# Mutations in a minibinder designed against RelE

The target was the addiction module toxin RelE from Oedothorax gibbosus.

Target sequence: MIIVKTKSFEAKYNKFSSIKRFKEYVDYKLTLIENNEIINSKPFTGDHIPKGINIRITRIHEKYRLLYVVLEFVGKTVVSLIDRDHAYGNKKYMPYVKELIEQVNIEKENCQNSKRKRK

Starting binder sequence: MIEIRIGVFSLNKNRVALIIDFGTNKKAAEKAYEIVRDFVKKNGIDYILEFDVDDDDADVNVKIDKKNLKELVELLIEKLKFKREKIFYIQ

The two are predicted to dock like this:
Amino acid sequence: MIIVKTKSFEAKYNKFSSIKRFKEYVDYKLTLIENNEIINSKPFTGDHIPKGINIRITRIHEKYRLLYVVLEFVGKTVVSLIDRDHAYGNKKYMPYVKELIEQVNIEKENCQNSKRKRK
Amino acid sequence: MIEIRIGVFSLNKNRVALIIDFGTNKKAAEKAYEIVRDFVKKNGIDYILEFDVDDDDADVNVKIDKKNLKELVELLIEKLKFKREKIFYIQ
């Protein structure tokens, strides 16, 4: 499984890398995804999530969560990091979710274009 | 449905960290915490040991010298019947 990181993931990962155990928990969860291990997670639901995009949320740390979408047929998982209070705050999750959905659509399009070029 | 897993991190030349992941199984995590605690105290090991449990996740976190890693891992395999292929070494 290939990990695809959003820009906000990179920013938060670097910003919080010195917080106790944060880097370890993020790297651990990504390692599980890369090895096709099942993660203890819940569906993330919201009004502005398109049908066919299944966002999951899992705990990284007391204050942080990992949002991710598994693209099984593409062999990729798109990941984002979000503060706990933004994940459950009204509309505060929207920028991160929109970014995640945009990256999912890019990876789907890239996969479709690669298959067409082979023919 | 979630199996017990261990993430092993090299902190520096001499130190490692372990995340012992029990999914939602709090009872197994409490048992593992006691096993690790007894191991480090009995052997006079310099350690940091933390228990991180809520309704959704149960983890035991330990930091020890690398020289003690193998014996601890073998103890956990023996006591928790934990599979060796569920140990992930993370850079």

Every structure and binding outcome below was predicted from modeled interfaces, and none was measured.

## E3I and D57G

The binder loop mutations E3I and D57G were predicted to weaken binding relative to the starting design. D57 had hydrogen-bonded to target N40 and lain against target R59, which glycine only grazed. I3 added just a slight contact with target I38, while neighboring I2 left target N40. New polar contacts elsewhere apparently did not compensate, and the starting design remained the running best.

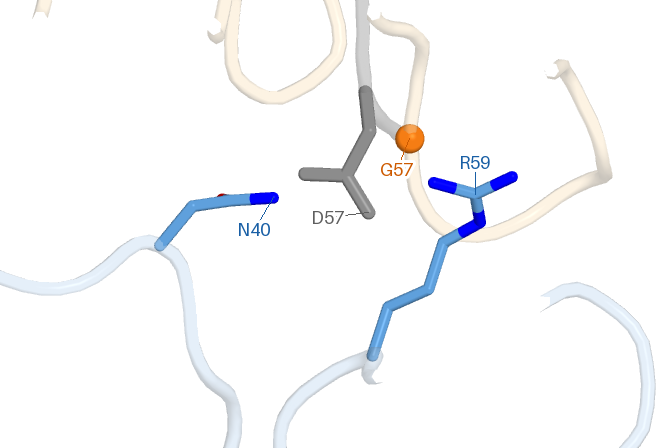
D57G near target N40 and R59, with the old side chain in gray, the new one in orange and target residues in blue. Only one of the repeated predictions is pictured each time, with dashes for its possible hydrogen bonds; some don't hold up in repeat predictions, and the text doesn't count them.

## R5K and E50L

Combining R5K in strand 1 with E50L in strand 3 gave a far poorer predicted binder. R5 had packed against target L32, formed a salt bridge with E37 and hydrogen-bonded to the I38 backbone. E50 had paired with target K20 and R21. Lysine offers fewer hydrogen-bond donors than arginine and leucine has no charge, but no reliable pose emerged to show which change mattered.

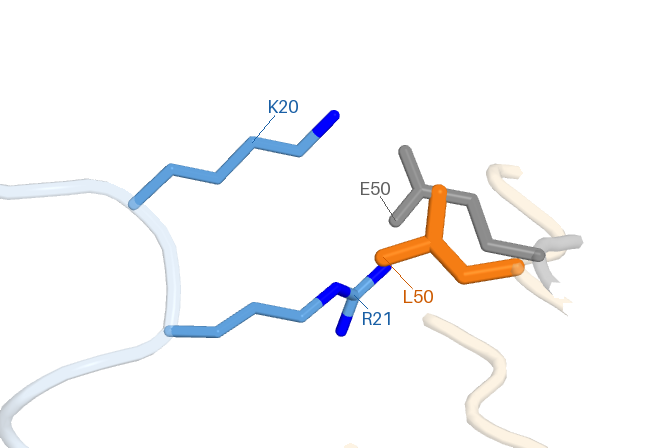
E50L overlaid on the earlier pose, beside target K20 and R21.

## D56E and F88I

D56E with F88I was predicted to weaken binding greatly. Loop residue D56 had made a backbone hydrogen bond to target N40 and a salt bridge with K42. F88, in strand 5, had covered target T31, L32, N35 and E37. The candidate could not be placed with confidence. Since glutamate retains the charge, loss of the broad aromatic ring was a plausible but unproven cause.

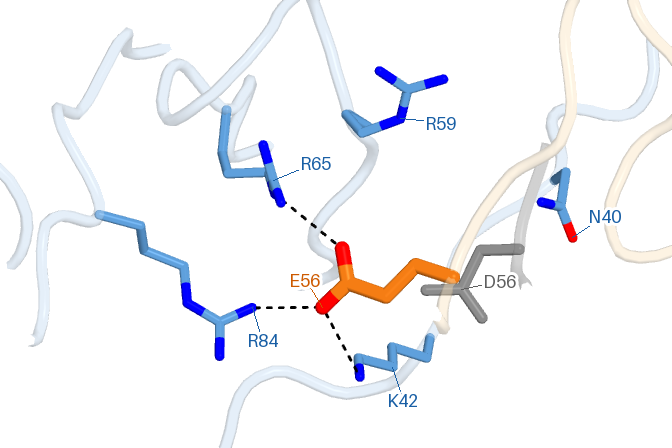
D56E with target N40, K42, R59, R65 and R84.

## F9H and E50D

The candidate carrying F9H and E50D was a much poorer predicted binder. F9, in strand 1, had rested on target E24 and Y28, and histidine made that ring smaller and more polar. Aspartate kept the charge of E50 but may have fallen short of target K20 and R21. With the pose uncertain, neither explanation could be checked.

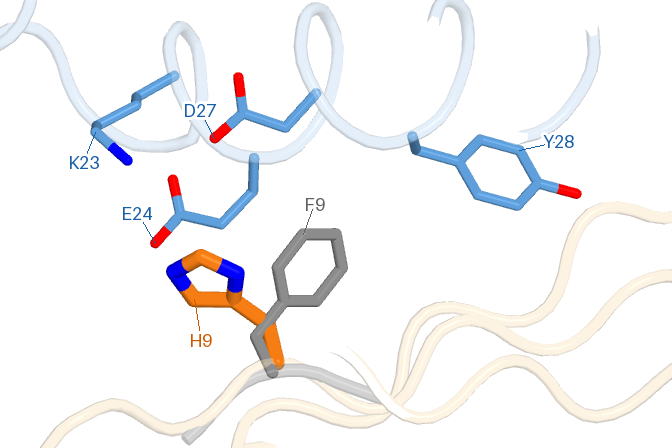
F9H superimposed on the earlier pose, near target K23, E24, D27 and Y28.

## D59E and I90V

Predicted binding weakened sharply with D59E and I90V. Binder position 59, in strand 4, only brushed target Y25 with either side chain. In strand 5, I90 had packed against target Y28 and T31, whereas the shorter valine met D27 and T31. Losing the tyrosine contact may have contributed, although so small a shift did not fully explain the drop.

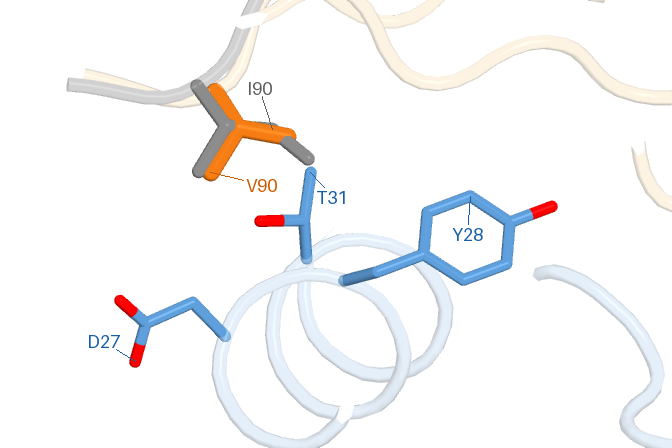
I90V beside target D27, Y28 and T31.

## R5E and E50A

R5E together with E50A was predicted to weaken binding severely. The first put a negative charge where arginine had paired with target E37, and the second removed the partner of target K20 and R21. The model found no dependable pose, consistent with a need for complementary charge at one or both sites.

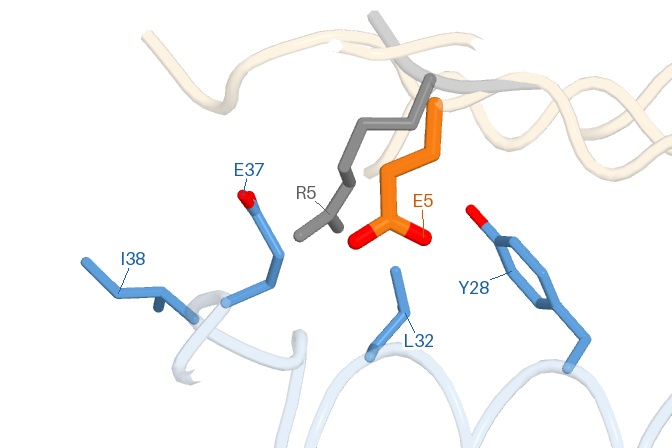
R5E laid onto the earlier pose, with target Y28, L32, E37 and I38.

## F9Y and E50G

F9Y and E50G produced a far poorer predicted binder than the running best. Tyrosine added a hydroxyl to the ring that had lain on target E24 and Y28. Glycine removed the E50 salt bridges and generally destabilizes strands. The pose was again unresolved, and the accompanying E50 change prevented any verdict on tyrosine alone.

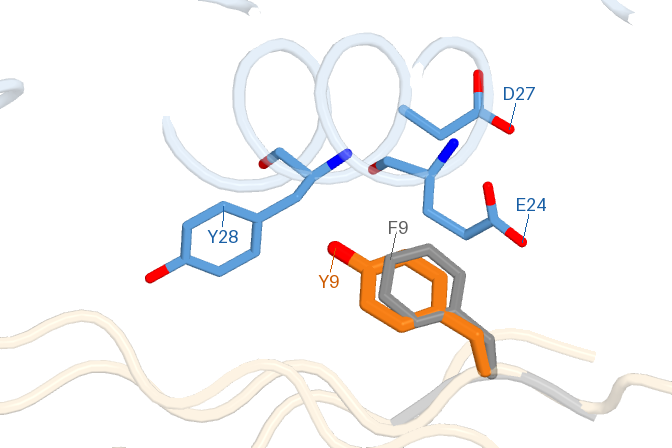
F9Y placed on the earlier pose, near target E24, D27 and Y28.

## D52K and D54S

The pair D52K and D54S was predicted to weaken binding. Both aspartates, in strand 3 and the following loop, had formed salt bridges with target R59, and D52 had also hydrogen-bonded to target Y25. Their replacements made only marginal contacts. Binder D59 took over the Y25 bond, but D57 lost its bond to target N40. Stripping two negative charges and adding a positive one probably suited the region around the arginine poorly.

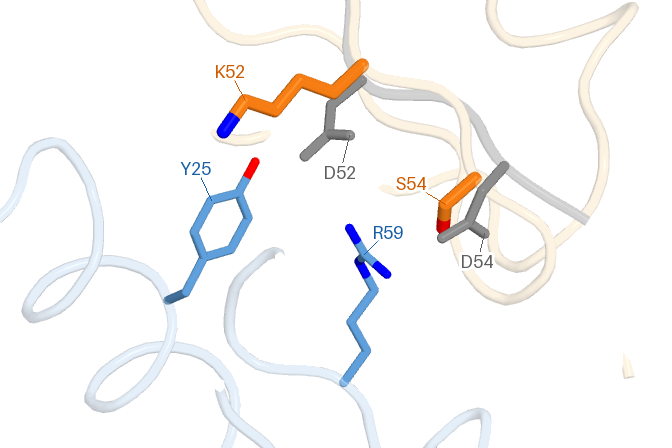
D52K and D54S with target Y25 and R59.

## E50W and D59P

With E50W and D59P, the candidate was a far poorer predicted binder. Tryptophan replaced the acid facing target K20 and R21 with a bulky neutral ring. Binder D59 had scarcely met target Y25, but proline lacks a backbone NH and could have disrupted strand 4. No trustworthy pose was obtained.

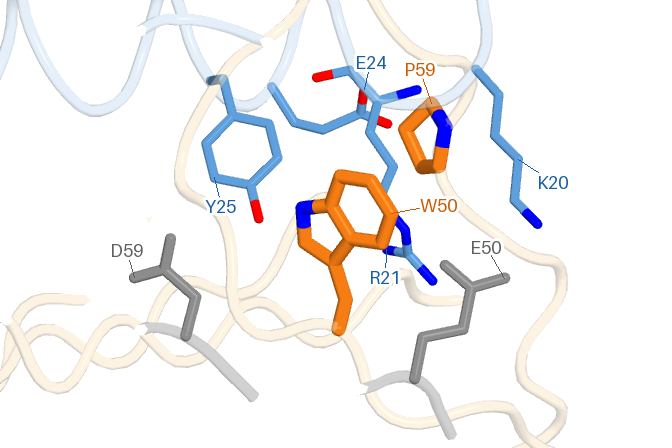
E50W and D59P overlaid on the earlier pose, with target K20, R21, E24 and Y25.

## D52S and N61F

D52S and N61F were predicted to strengthen binding. Serine gave up the bonds of D52 to target Y25 and R59 and made no stable contact. In strand 4, N61 had touched target R21 and hydrogen-bonded to Y25, whereas phenylalanine packed against R21 and E24, plausibly along their aliphatic portions. Binder D59 now supplied both a hydrogen bond and packing to target Y25. The benefit could not be assigned to either mutation alone, and both were carried forward in the new running best.

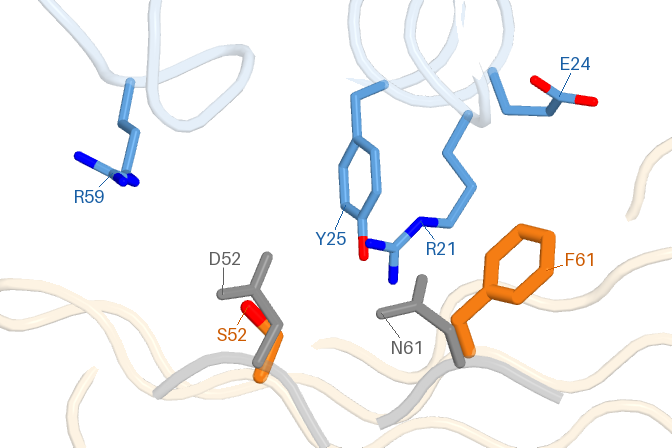
N61F and D52S among target R21, E24, Y25 and R59.

## D56T and D59S

Predicted binding was essentially unchanged by D56T and D59S. Threonine lost the backbone hydrogen bond to target N40, while serine preserved the bond to target Y25 without the packing. Binder D57 exchanged its N40 bond for a salt bridge with target K29. Neither replaced aspartate seemed essential here, but the mutations were not retained.

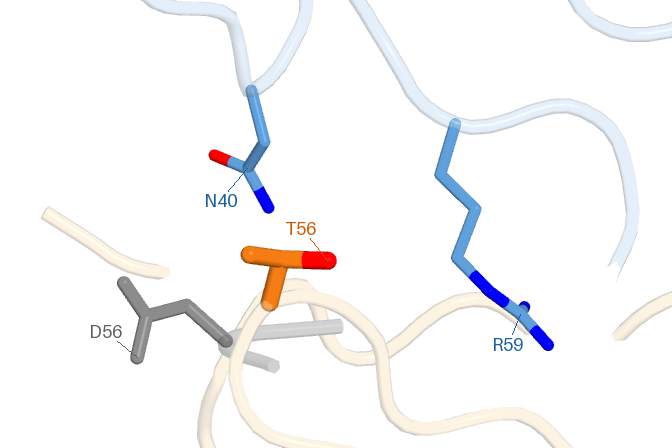
D56T near target N40 and R59.

## F9V and D56N

F9V with D56N was about as good a predicted binder as the running best, which stayed in place. Valine kept contact with target E24 but lost Y28, and asparagine maintained the backbone bond to target N40. Binder L11, F61 and I90 gained packing against target E24, Y25 and D27, respectively, perhaps making up for the missing ring.

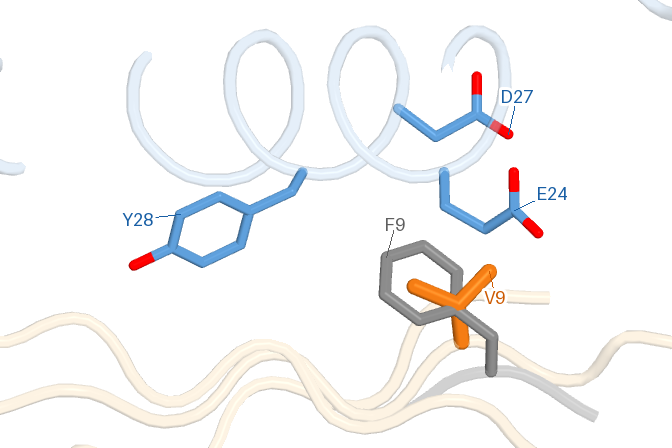
F9V beside target E24, D27 and Y28.

## I19L and F61E

I19L and F61E were predicted to weaken binding substantially. In strand 2, I19 had spanned target E24, Y25 and Y28, but leucine reached only the tyrosines. Glutamate traded the packing of F61 for a salt bridge with target R21 and a hydrogen bond to Y25. Binder F88 also lost target T31. The result suggested that the new polar bonds could not replace close packing along this helix.

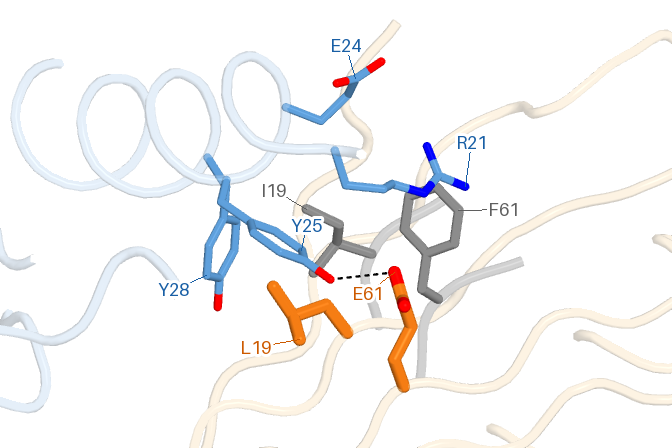
I19L and F61E with target R21, E24, Y25 and Y28.

## K86R and Q91L

The loop mutations K86R and Q91L made a poorer predicted binder. Arginine kept the salt bridge to target E37 but lacked the packing that lysine had provided. Leucine lost the faint contacts of Q91 with target K23 and D27. These small differences explained the outcome only tentatively.

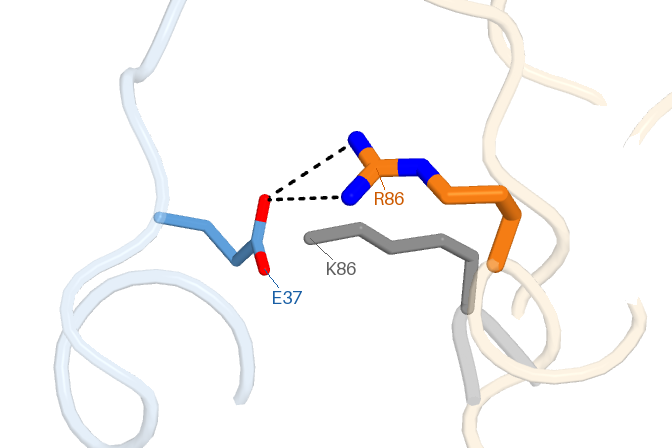
K86R facing target E37.

## R5H and D21H

Introducing R5H and D21H was predicted to weaken binding markedly. H5 contacted target Y28, L32 and E37, but lacked arginine's salt bridge and its bond to the I38 backbone. In strand 2, H21 still packed against target Y28 without the hydrogen bond that D21 had made. Binder D54, D57 and K86 also lost contacts. Histidine, usually neutral, appeared a poor substitute for at least one of the two charged residues.

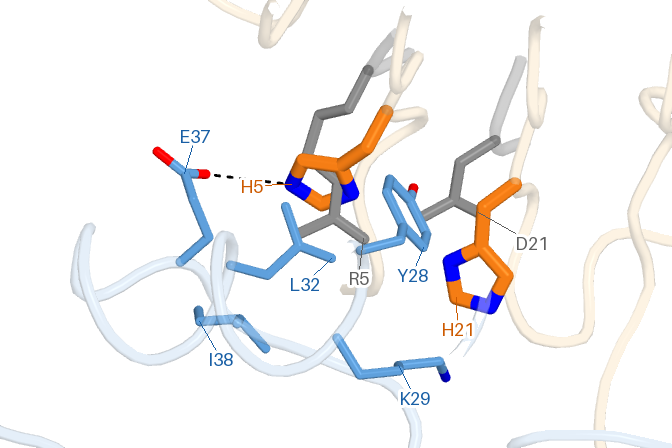
R5H and D21H with target Y28, K29, L32, E37 and I38.

## A32G and V53E

A32G and V53E yielded a better predicted binder. Binder position 32, in helix 1, had no consistent target contact before or after. In strand 3, V53 had had none either, and glutamate only grazed target R59. Nearby, binder D57 gained a salt bridge with that arginine and D56 packed against target K42. Any effect was probably indirect, perhaps through added negative charge or a repositioned loop. The candidate became the running best, with both mutations retained.

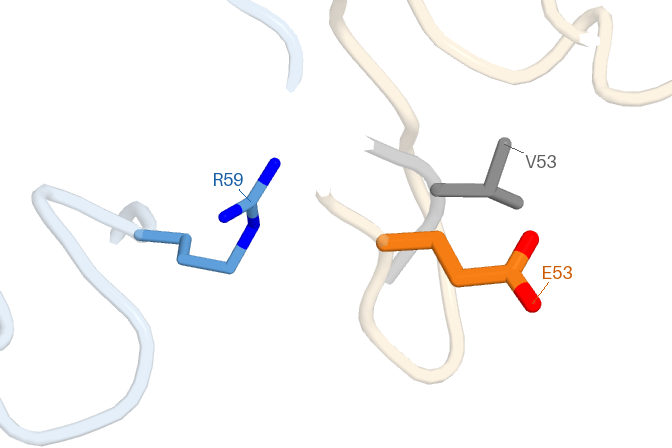
V53E near target R59.

## R5P and K63F

R5P combined with K63F was predicted to weaken binding considerably. Proline kept target L32 and gained a backbone hydrogen bond to Y28, but lost the bonds to E37 and I38. Position 63, in strand 4, made no lasting target contact with either residue. Binder D21 shifted its bonding, and D56 and D57 lost bonds to target N40 and R59, suggesting that the disturbance spread across the interface.

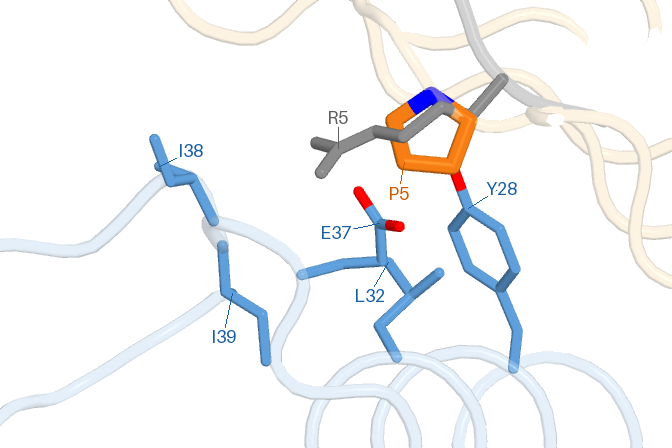
R5P with target Y28, L32, E37, I38 and I39.

## R5P and D57G

Pairing R5P with D57G also gave a much poorer predicted binder. Proline again forfeited the bonds to target E37 and I38, while glycine removed those of D57 to target N40 and R59. Binder D56 moved from target N40 and K42 to R65. The repeated decline implicated proline, although it was never tested alone.

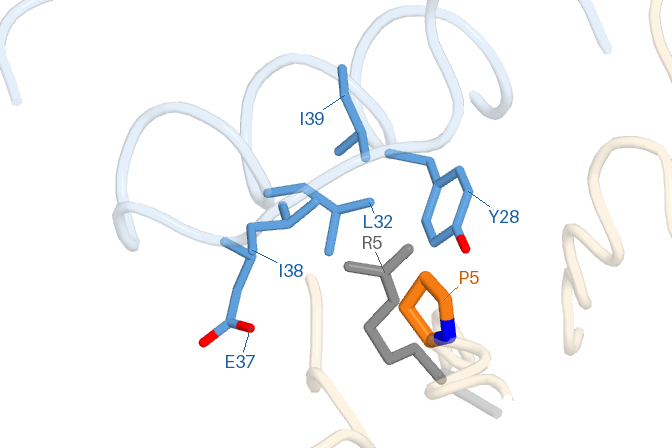
R5P beside target Y28, L32, E37, I38 and I39.

## The final design

The best design overall carried A32G, D52S, V53E and N61F. It was a better predicted binder than the starting design, with a confidently modeled interface.

Final binder sequence: MIEIRIGVFSLNKNRVALIIDFGTNKKAAEKGYEIVRDFVKKNGIDYILEFSEDDDDADVFVKIDKKNLKELVELLIEKLKFKREKIFYIQ

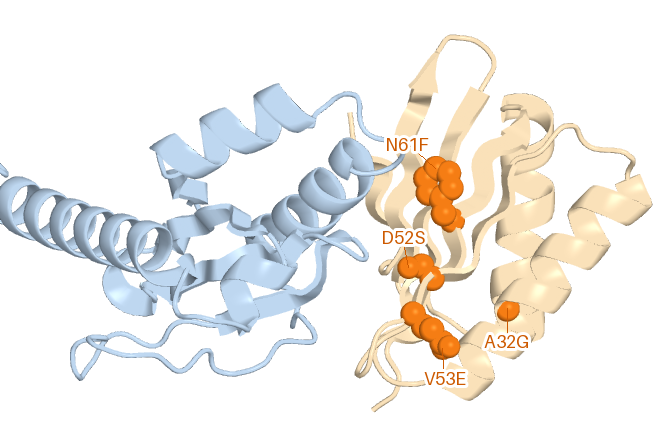
The final complex, with the target in pale blue, the binder in pale orange and the mutated side chains as orange spheres.

## What the predictions favored

The predictions favored nonpolar packing along the target helix from E24 to N35, supplied by binder F9, I19, F88 and I90, with F61 against neighboring target R21. Valine was tolerated at position 9. The target's tyrosines also took hydrogen bonds, Y28 from binder D21 and Y25 from binder D59, where serine could serve as well.

Complementary charges surrounded this surface. Binder R5 and K86 paired with target E37, and R5 also reached the I38 backbone. Binder E50 paired with target R21. In the final model, binder D54, D56 and D57 formed salt bridges with target R65, K42 and R59, respectively, with D56 and D57 also bonding to N40. Target R59 further engaged binder S52 and D59. Within this acidic loop, position 56 accepted threonine or asparagine.

Because mutations came in pairs, individual preferences remained inferences. The predictions argued against replacing binder R5 or E50, since every such candidate was a far poorer predicted binder. They also disfavored glycine at position 57, reversing charge near target R59, and giving up helix packing for smaller or charged side chains at positions 61, 88 and 90.